Mutating a minibinder against a DUF4304 domain-containing protein

The target was a DUF4304 domain-containing protein from Flammeovirgaceae, and the sequence used may be just one domain of it. The site was a largely helical surface with adjoining loops, where aromatic side chains lay among acidic and polar ones.

Target sequence: MSKRLPIMNSPELESLLYQKLYDFFLQHGFEMMAGKKQFRKTYADGFQNVIFSISQYEEEFFIDMNIGIRFSLVEDIAQQFLDNHKEYHQDSNTLIISIGKFTRNKYFRYKIMDLEDLNFTVEEIQFFLHNEGFSFLNKTSNLKTLDLLLNKYPKKSCKYLYNQSHRCFKGIIVAKLRNNPKFLELVKIYKSQLTVSGAPKPIFGKFERLAGFLATYSVN

Starting binder, 87 residues: DERKLEKLKRRVESIVMRFSGQLSKSQQPILARFLQALENAANMEEVYAAVQKFVDELEKSDSDSSSSSRSYMASMLEFLLSWFRRR

The predicted pose of the binder on its target:
Amino acid sequence: MSKRLPIMNSPELESLLYQKLYDFFLQHGFEMMAGKKQFRKTYADGFQNVIFSISQYEEEFFIDMNIGIRFSLVEDIAQQFLDNHKEYHQDSNTLIISIGKFTRNKYFRYKIMDLEDLNFTVEEIQFFLHNEGFSFLNKTSNLKTLDLLLNKYPKKSCKYLYNQSHRCFKGIIVAKLRNNPKFLELVKIYKSQLTVSGAPKPIFGKFERLAGFLATYSVN
Amino acid sequence: DERKLEKLKRRVESIVMRFSGQLSKSQQPILARFLQALENAANMEEVYAAVQKFVDELEKSDSDSSSSSRSYMASMLEFLLSWFRRR
Repeated sequence: MSKRLPIMNSPELESLLYQKLYDFFLQHGFEMMAGKKQFRKTYADGFQNVIFSISQYEEEFFIDMNIGIRFSLVEDIAQQFLDNHKEYHQDSNTLIISIGKFTRNKYFRYKIMDLEDLNFTVEEIQFFLHNEGFSFLNKTSNLKTLDLLLNKYPKKSCKYLYNQSHRCFKGIIVAKLRNNPKFLELVKIYKSQLTVSGAPKPIFGKFERLAGFLATYSVN
Repeated sequence: DERKLEKLKRRVESIVMRFSGQLSKSQQPILARFLQALENAANMEEVYAAVQKFVDELEKSDSDSSSSSRSYMASMLEFLLSWFRRR
């Protein structure tokens, strides 16, 4: 048994990773989207996805895994106010979390130094997704759970989004779509949170316009 | 062989440290004893024994059943050990 370094660069590692995971994801209803560095399971209301990021430092490779969902109505409303690039809009996640944050070790990455490391990492990824990851994706693919995850502790940062300003926008959108009785309270809290977090000044104007839009929005 | 033992120790430590932030202050001595036993393990069977003792001690120290992340960690460790036994 020779422990070679057959992985010559990040694109080659990425290709091997996807190849080894392909049947597993297909069995669970996910399609490979190599050009977008993910596996995606599409529904009428949005999608679930698993995104891989690969980096290299010298002879070592690091794999980060993010899992997430899109609830398209939430994202479609948010896009009207957040100036997202049109070309990326259909790929935007509503919630996304790294494997590290999911397990409370935010710096965790899968470290790959040889093929045996990759083979074990593939098994570890499958084990995580089977026992924890897919259940989380299924449980969060609805407005009730989104409302809880975004809005239960509105004065604290949300680990299910990287951009905390976007959390404020999406939080009041979900609250309105859910007919959350605390909608107006959440608008007030999130306006204050945008100030505390140092959000750029134009963001306040966009948030106020969103709040005004939602005040007259008809859920039915 | 020695390489296989080192890989197993590295993988076990990596898994445990991933979840270490979820251990209570009273459970830190359990973690410390485990890491010492893992470092001192001379063969695969001593690693298996150290892992089993660690899991058992954590389960005895948990006063509620809400620690699903620790249950997942235990299951992942058993998966890892099974994988290495087949190799």

All structures and all changes in binding described here were computed, not measured. The starting design had no reliable modelled position on the target. Each trial mutated the binder and was compared with the best design so far.

1. R3->M, R10->E, R11->L and S14->D, all in helix 1, appeared to leave predicted affinity lower. The set removed positive charge and added acids. Neither design docked convincingly, so contacts could not explain the loss, and the starting design was retained.

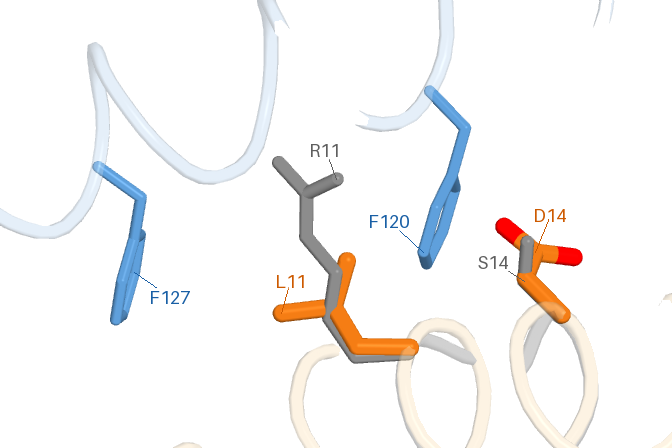
R11->L and S14->D near target F120 and F127, with the old binder overlaid on the new pose, old side chains in gray, new ones in orange and target residues in blue. The close-ups each come from a single predicted structure, whose polar contacts are dashed; the text counts only contacts that most of the models share.

2. The predicted outcome of R3->F and R11->H in helix 1, with M76->L in helix 4, was a large improvement in engagement. A defined complex emerged. F3 lay against target S2 and R4, H11 hydrogen-bonded to target D117 and rested on F120, and L76 met target E124 and F127. A ring and a branched hydrophobic side chain plausibly suited these exposed phenylalanines, although no single mutation could be credited. All three were carried forward.

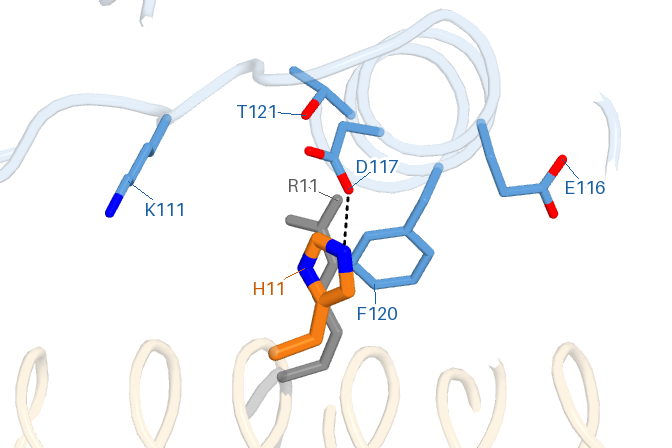
R11->H among target E116, D117 and F120.

3. The modelled grip of the F3->Q, H11->E, S75->Y variant was far looser than before. F3 and H11 had held the contacts just described, while S75 had only grazed target F127. Now no dependable pose remained. An acid beside target D117 and the loss of both rings were possible causes. The set was dropped.

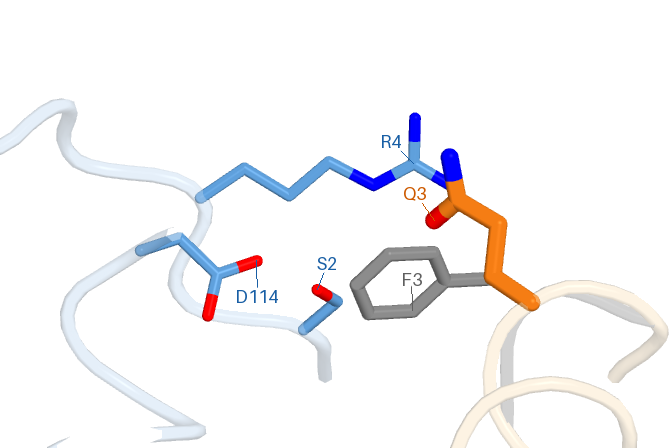
F3->Q near target S2, R4 and D114, with the variant overlaid on the earlier pose.

4. Once E6->R and S75->R were in the sequence, predicted affinity was higher. Position 6 made no lasting contact with either side chain. R75 brushed target N131 and E132 as well as F127, and binder F79 gained packing against target F120. The extra positive charge may have complemented the acidic surface. Both mutations were kept.

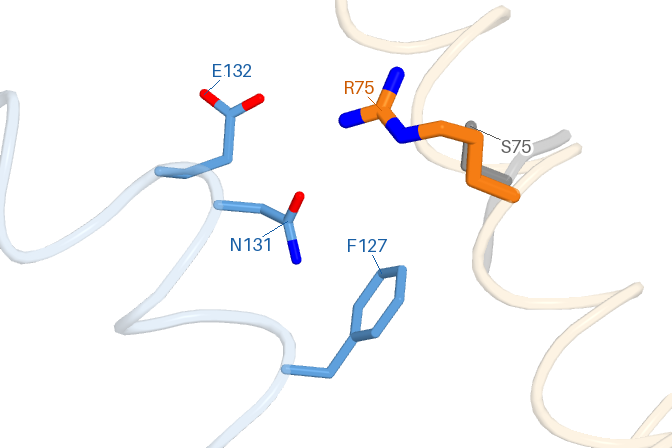
S75->R beside target F127, N131 and E132.

5. Predicted engagement by the R18->Y, L76->Y, F79->I, R87->S variant waned sharply, and its placement became uncertain. R18 had lain on target F108 and formed a salt bridge with E124, and R87 had paired with target E116. L76 and F79 had both covered target F127. Charge pairing and hydrophobic shape changed together, so the cause could not be isolated. None was kept.

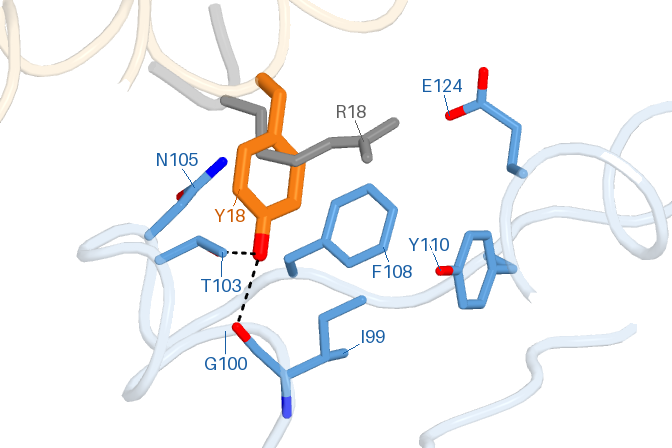
R18->Y near target T103, N105, F108 and E124.

6. Our calculations indicated that Q22->H with F79->P strongly disfavored complex formation. Q22, in helix 1, had hydrogen-bonded to the backbone of target T103 and leaned on R104. F79 had spanned target F120, E123 and F127. The variant found no convincing pose and was discarded. Proline lacks a backbone NH and probably disturbed helix 4, besides removing the ring.

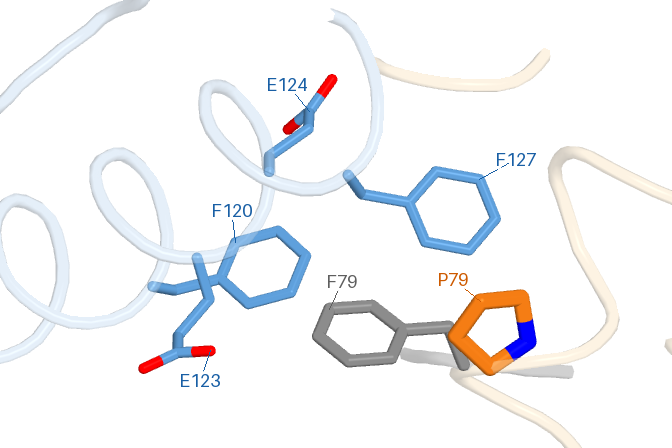
F79->P near target F120, E123 and F127, with the variant overlaid on the earlier pose.

7. F34->H, L58->I, E59->A and W83->Y appeared to leave predicted affinity higher. The first three, in helices 2 and 3, had no persistent target contact before or after. In helix 4, W83 had packed against target N119 and F120, whereas Y83 lay on F120 and E123. Binder R18 gained a backbone hydrogen bond to target N105. Meanwhile, H11 lost its bond to target D117, and Y72 lost contact with target N131. The smaller ring may have fitted better, but it was not tested alone. All four were carried forward.

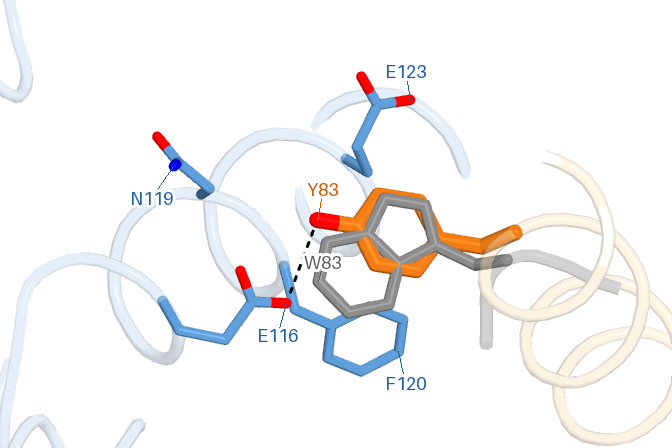
W83->Y beside target N119, F120 and E123.

8. The computed outcome of D1->Y, R18->K, F79->R and L80->M was a large loss of engagement, with no trustworthy pose. D1 had paired with target K3, R18 had reached target N105, F108 and E124, and F79 and L80 had covered target F127 and F120, respectively. Lysine kept the charge but lacked arginine's flat, hydrogen-bonding guanidinium, while R79 put a charge in a packing position. Either might have mattered. The set was rejected.

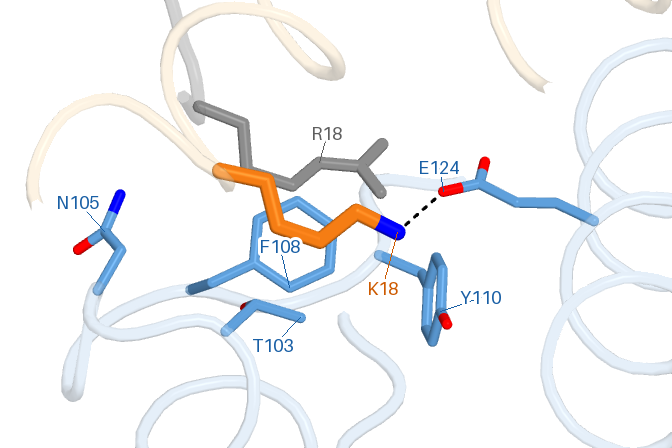
R18->K near target N105, F108 and E124.

9. The R6->P, R18->A, L80->E variant's predicted grip was much looser, and it no longer docked reliably. R6 had made no stable contact, but proline could have distorted helix 1. Alanine could not replace the salt bridge between R18 and target E124, and glutamate put a charge where L80 had met target F120. The best design so far stood.

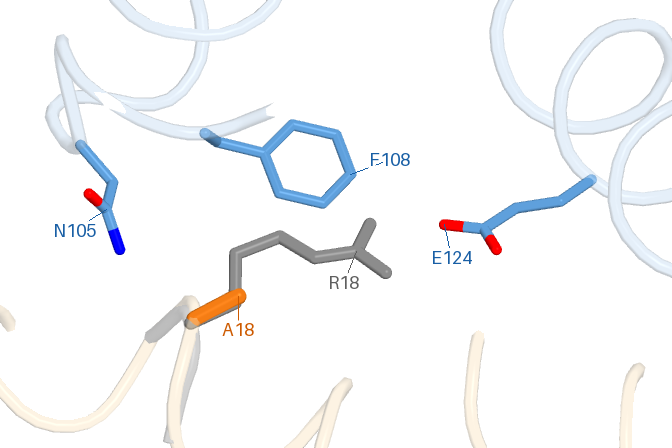
R18->A near target N105, F108 and E124, with the variant overlaid on the earlier pose.

10. With R10->K, M17->V, F79->V and L80->Y in the sequence, predicted affinity was far lower. R10 had touched target M113 and paired with D117, and M17 had skimmed target N105. No well-defined complex remained. Shrinking position 79 while enlarging position 80 may have spoiled the fit over target F127 and F120, and valine also favors helices poorly. These mutations were dropped.

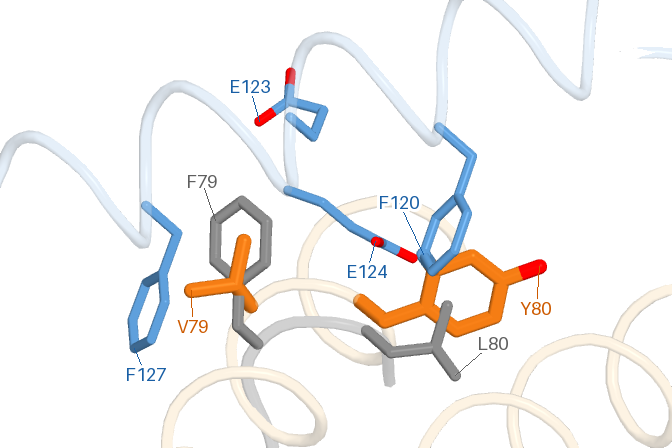
F79->V and L80->Y near target F120, E123 and F127.

11. Modelled engagement by the R10->S, L80->E variant fell steeply, again without a credible pose. Serine was too short and uncharged to replace R10 against target M113 and D117. As in trial 9, glutamate replaced the leucine on target F120, close to acidic E124. That recurrence cast suspicion on L80->E without isolating it. Neither was kept.

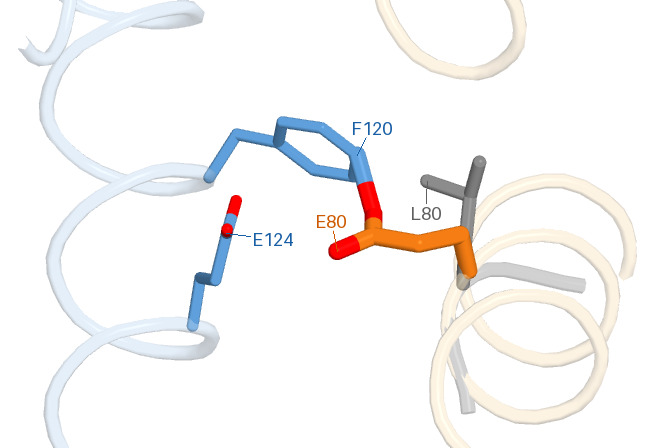
L80->E near target F120 and E124.

12. Our calculations indicated that F3->E with L76->V strongly disfavored binding, although a pose survived. F3 had lightly touched target K3, R4 and D114, whereas E3 rested on target S2. V76 still met target F127 but no longer reached E124, suggesting that leucine's length was useful. A new salt bridge from binder K7 to target E116 did not compensate, and the pair was discarded.

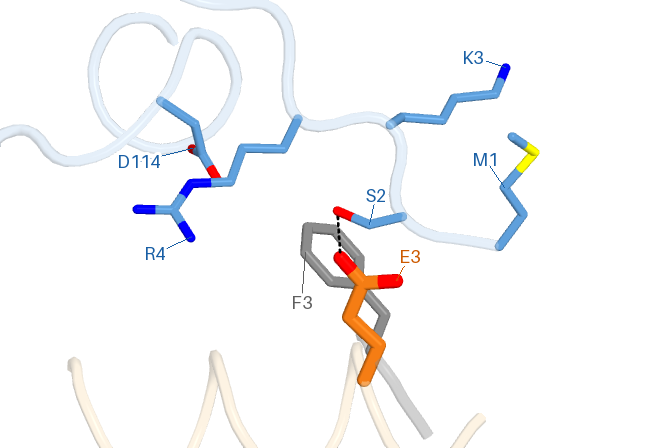
F3->E near target S2, K3, R4 and D114.

13. Y72->F with L76->E, both in helix 4, appeared to leave predicted affinity much lower. Y72 had packed against target F127, F128 and E132, and L76 against E124 and F127. The binder now took a different pose, with F72 on target I51, N66 and I96, and E76 hydrogen-bonded to target S55 and Y57 and paired with R109. Repulsion between E76 and target E124 may have disfavored the earlier arrangement. The variant was set aside.

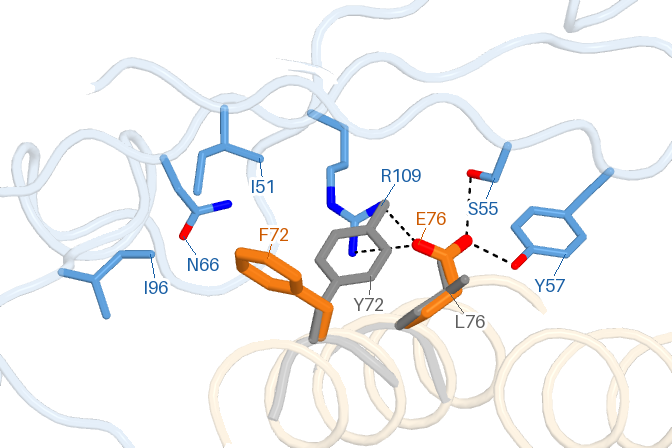
Y72->F and L76->E near target I51, S55, Y57 and R109, with the old binder overlaid on the new pose.

14. The predicted outcome of R75->Q with Y83->K was a large loss. In the best design so far, R75 formed a salt bridge with target E132, whereas Q75 only packed against F127. K83 gained a salt bridge with target E123 but gave up tyrosine's contact with F120. The new ion pair apparently could not replace both the old one and the aromatic packing. Neither mutation was retained.

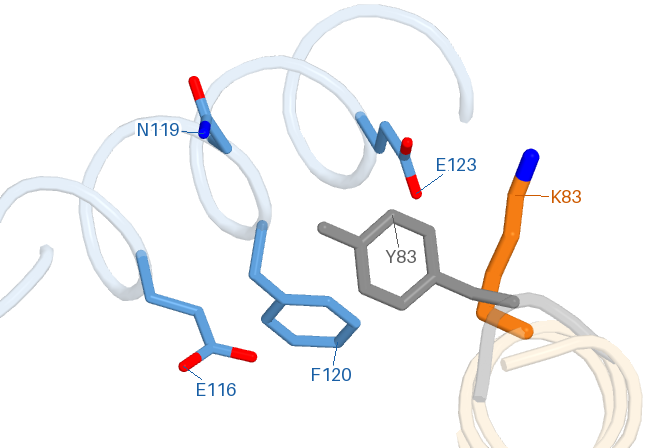
Y83->K beside target F120 and E123.

15. The V12->A, R87->Q variant's modelled grip was tighter than before. Position 12, in helix 1, stayed out of contact, and the terminal Q87 gave up arginine's salt bridge with target E116. Elsewhere, binder F3 settled against E116, R18 gained a hydrogen bond to target T103, and Q22 gained one to the backbone of target R104. Helix 1 may have seated better, though the mutated residues' own contacts did not explain the gain. Both were carried forward.

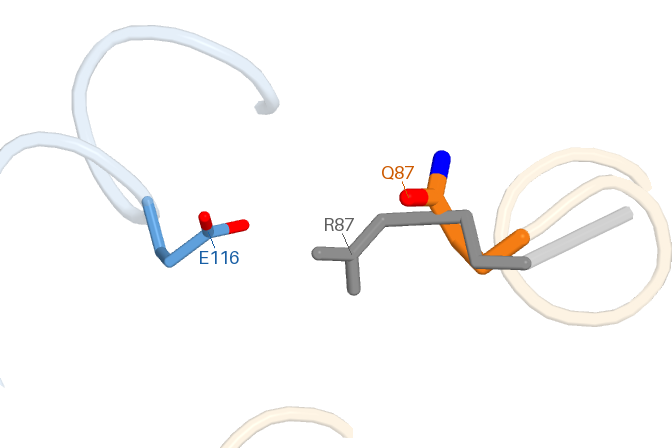
R87->Q near target E116.

16. Once A37->Q, N43->S and A74->L were in the sequence, predicted affinity was essentially unchanged. These positions, in helix 2, a loop and helix 4, had no lasting target contact in either design. The hydrogen bonds gained in trial 15 disappeared, suggesting that they contributed little by themselves. The set was not adopted.

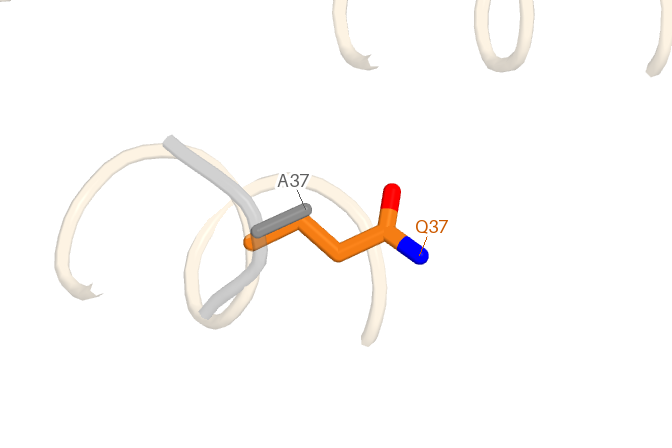
A37->Q, with no target residue close enough to be drawn.

17. Predicted engagement by the R10->E, V16->A variant persisted about unchanged. R10, by now only packing against target M113, became an acid close to target D117. Position 16 remained out of contact, and binder H11 gained packing on D117. The tolerated charge reversal suggested that R10 was dispensable in this design, and pointed further toward L80->E in trial 11. The pair was not kept.

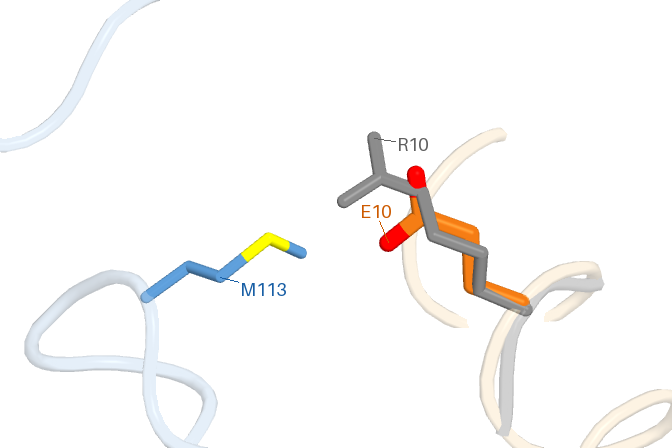
R10->E near target M113.

The best design overall came from trial 15 and combined the mutations of trials 2, 4, 7 and 15. It was predicted to bind far better than the start, through a confidently modelled interface.

Final sequence: DEFKLRKLKRHAESIVMRFSGQLSKSQQPILARHLQALENAANMEEVYAAVQKFVDEIAKSDSDSSSSSRSYMARLLEFLLSYFRRQ

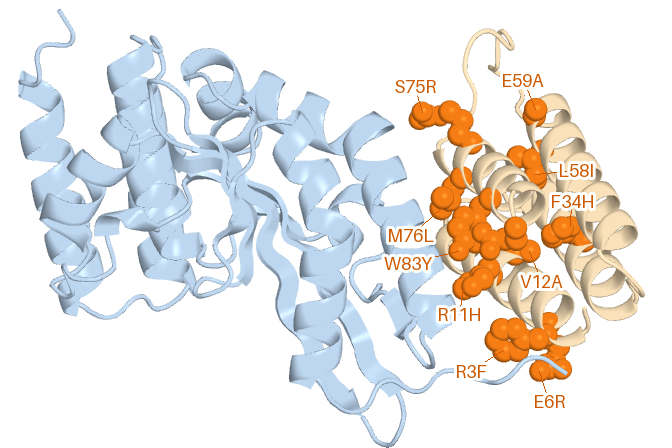
The final complex, with the target in pale blue, the binder in pale orange and side chains that differ from the start as orange spheres.

The predictions favored a binder that covered the target's phenylalanines and placed positive charges by the surrounding acids. On helix 4, this meant aromatic Y72, F79 and Y83 with leucines at 76 and 80, together covering target F120, F127 and F128. R75 and R86 paired with target E132 and E123. On helix 1, the favored design had rings at 3, 11 and 19 against target E116, F120 and T103, and K7 paired with target D114 and D117. R18 bridged target E124 and the loop holding N105 and F108, while Q22 hydrogen-bonded to target T103 and R104.

Because mutations came in groups, these preferences remained inferences. The predictions argued against helix prolines, replacing R18 or F3, shrinking L76 or F79, and putting charges at 76, 79, 80 or 83. Positions 10 and 87 appeared more forgiving, and an added salt bridge did not guarantee better predicted binding when packing was lost.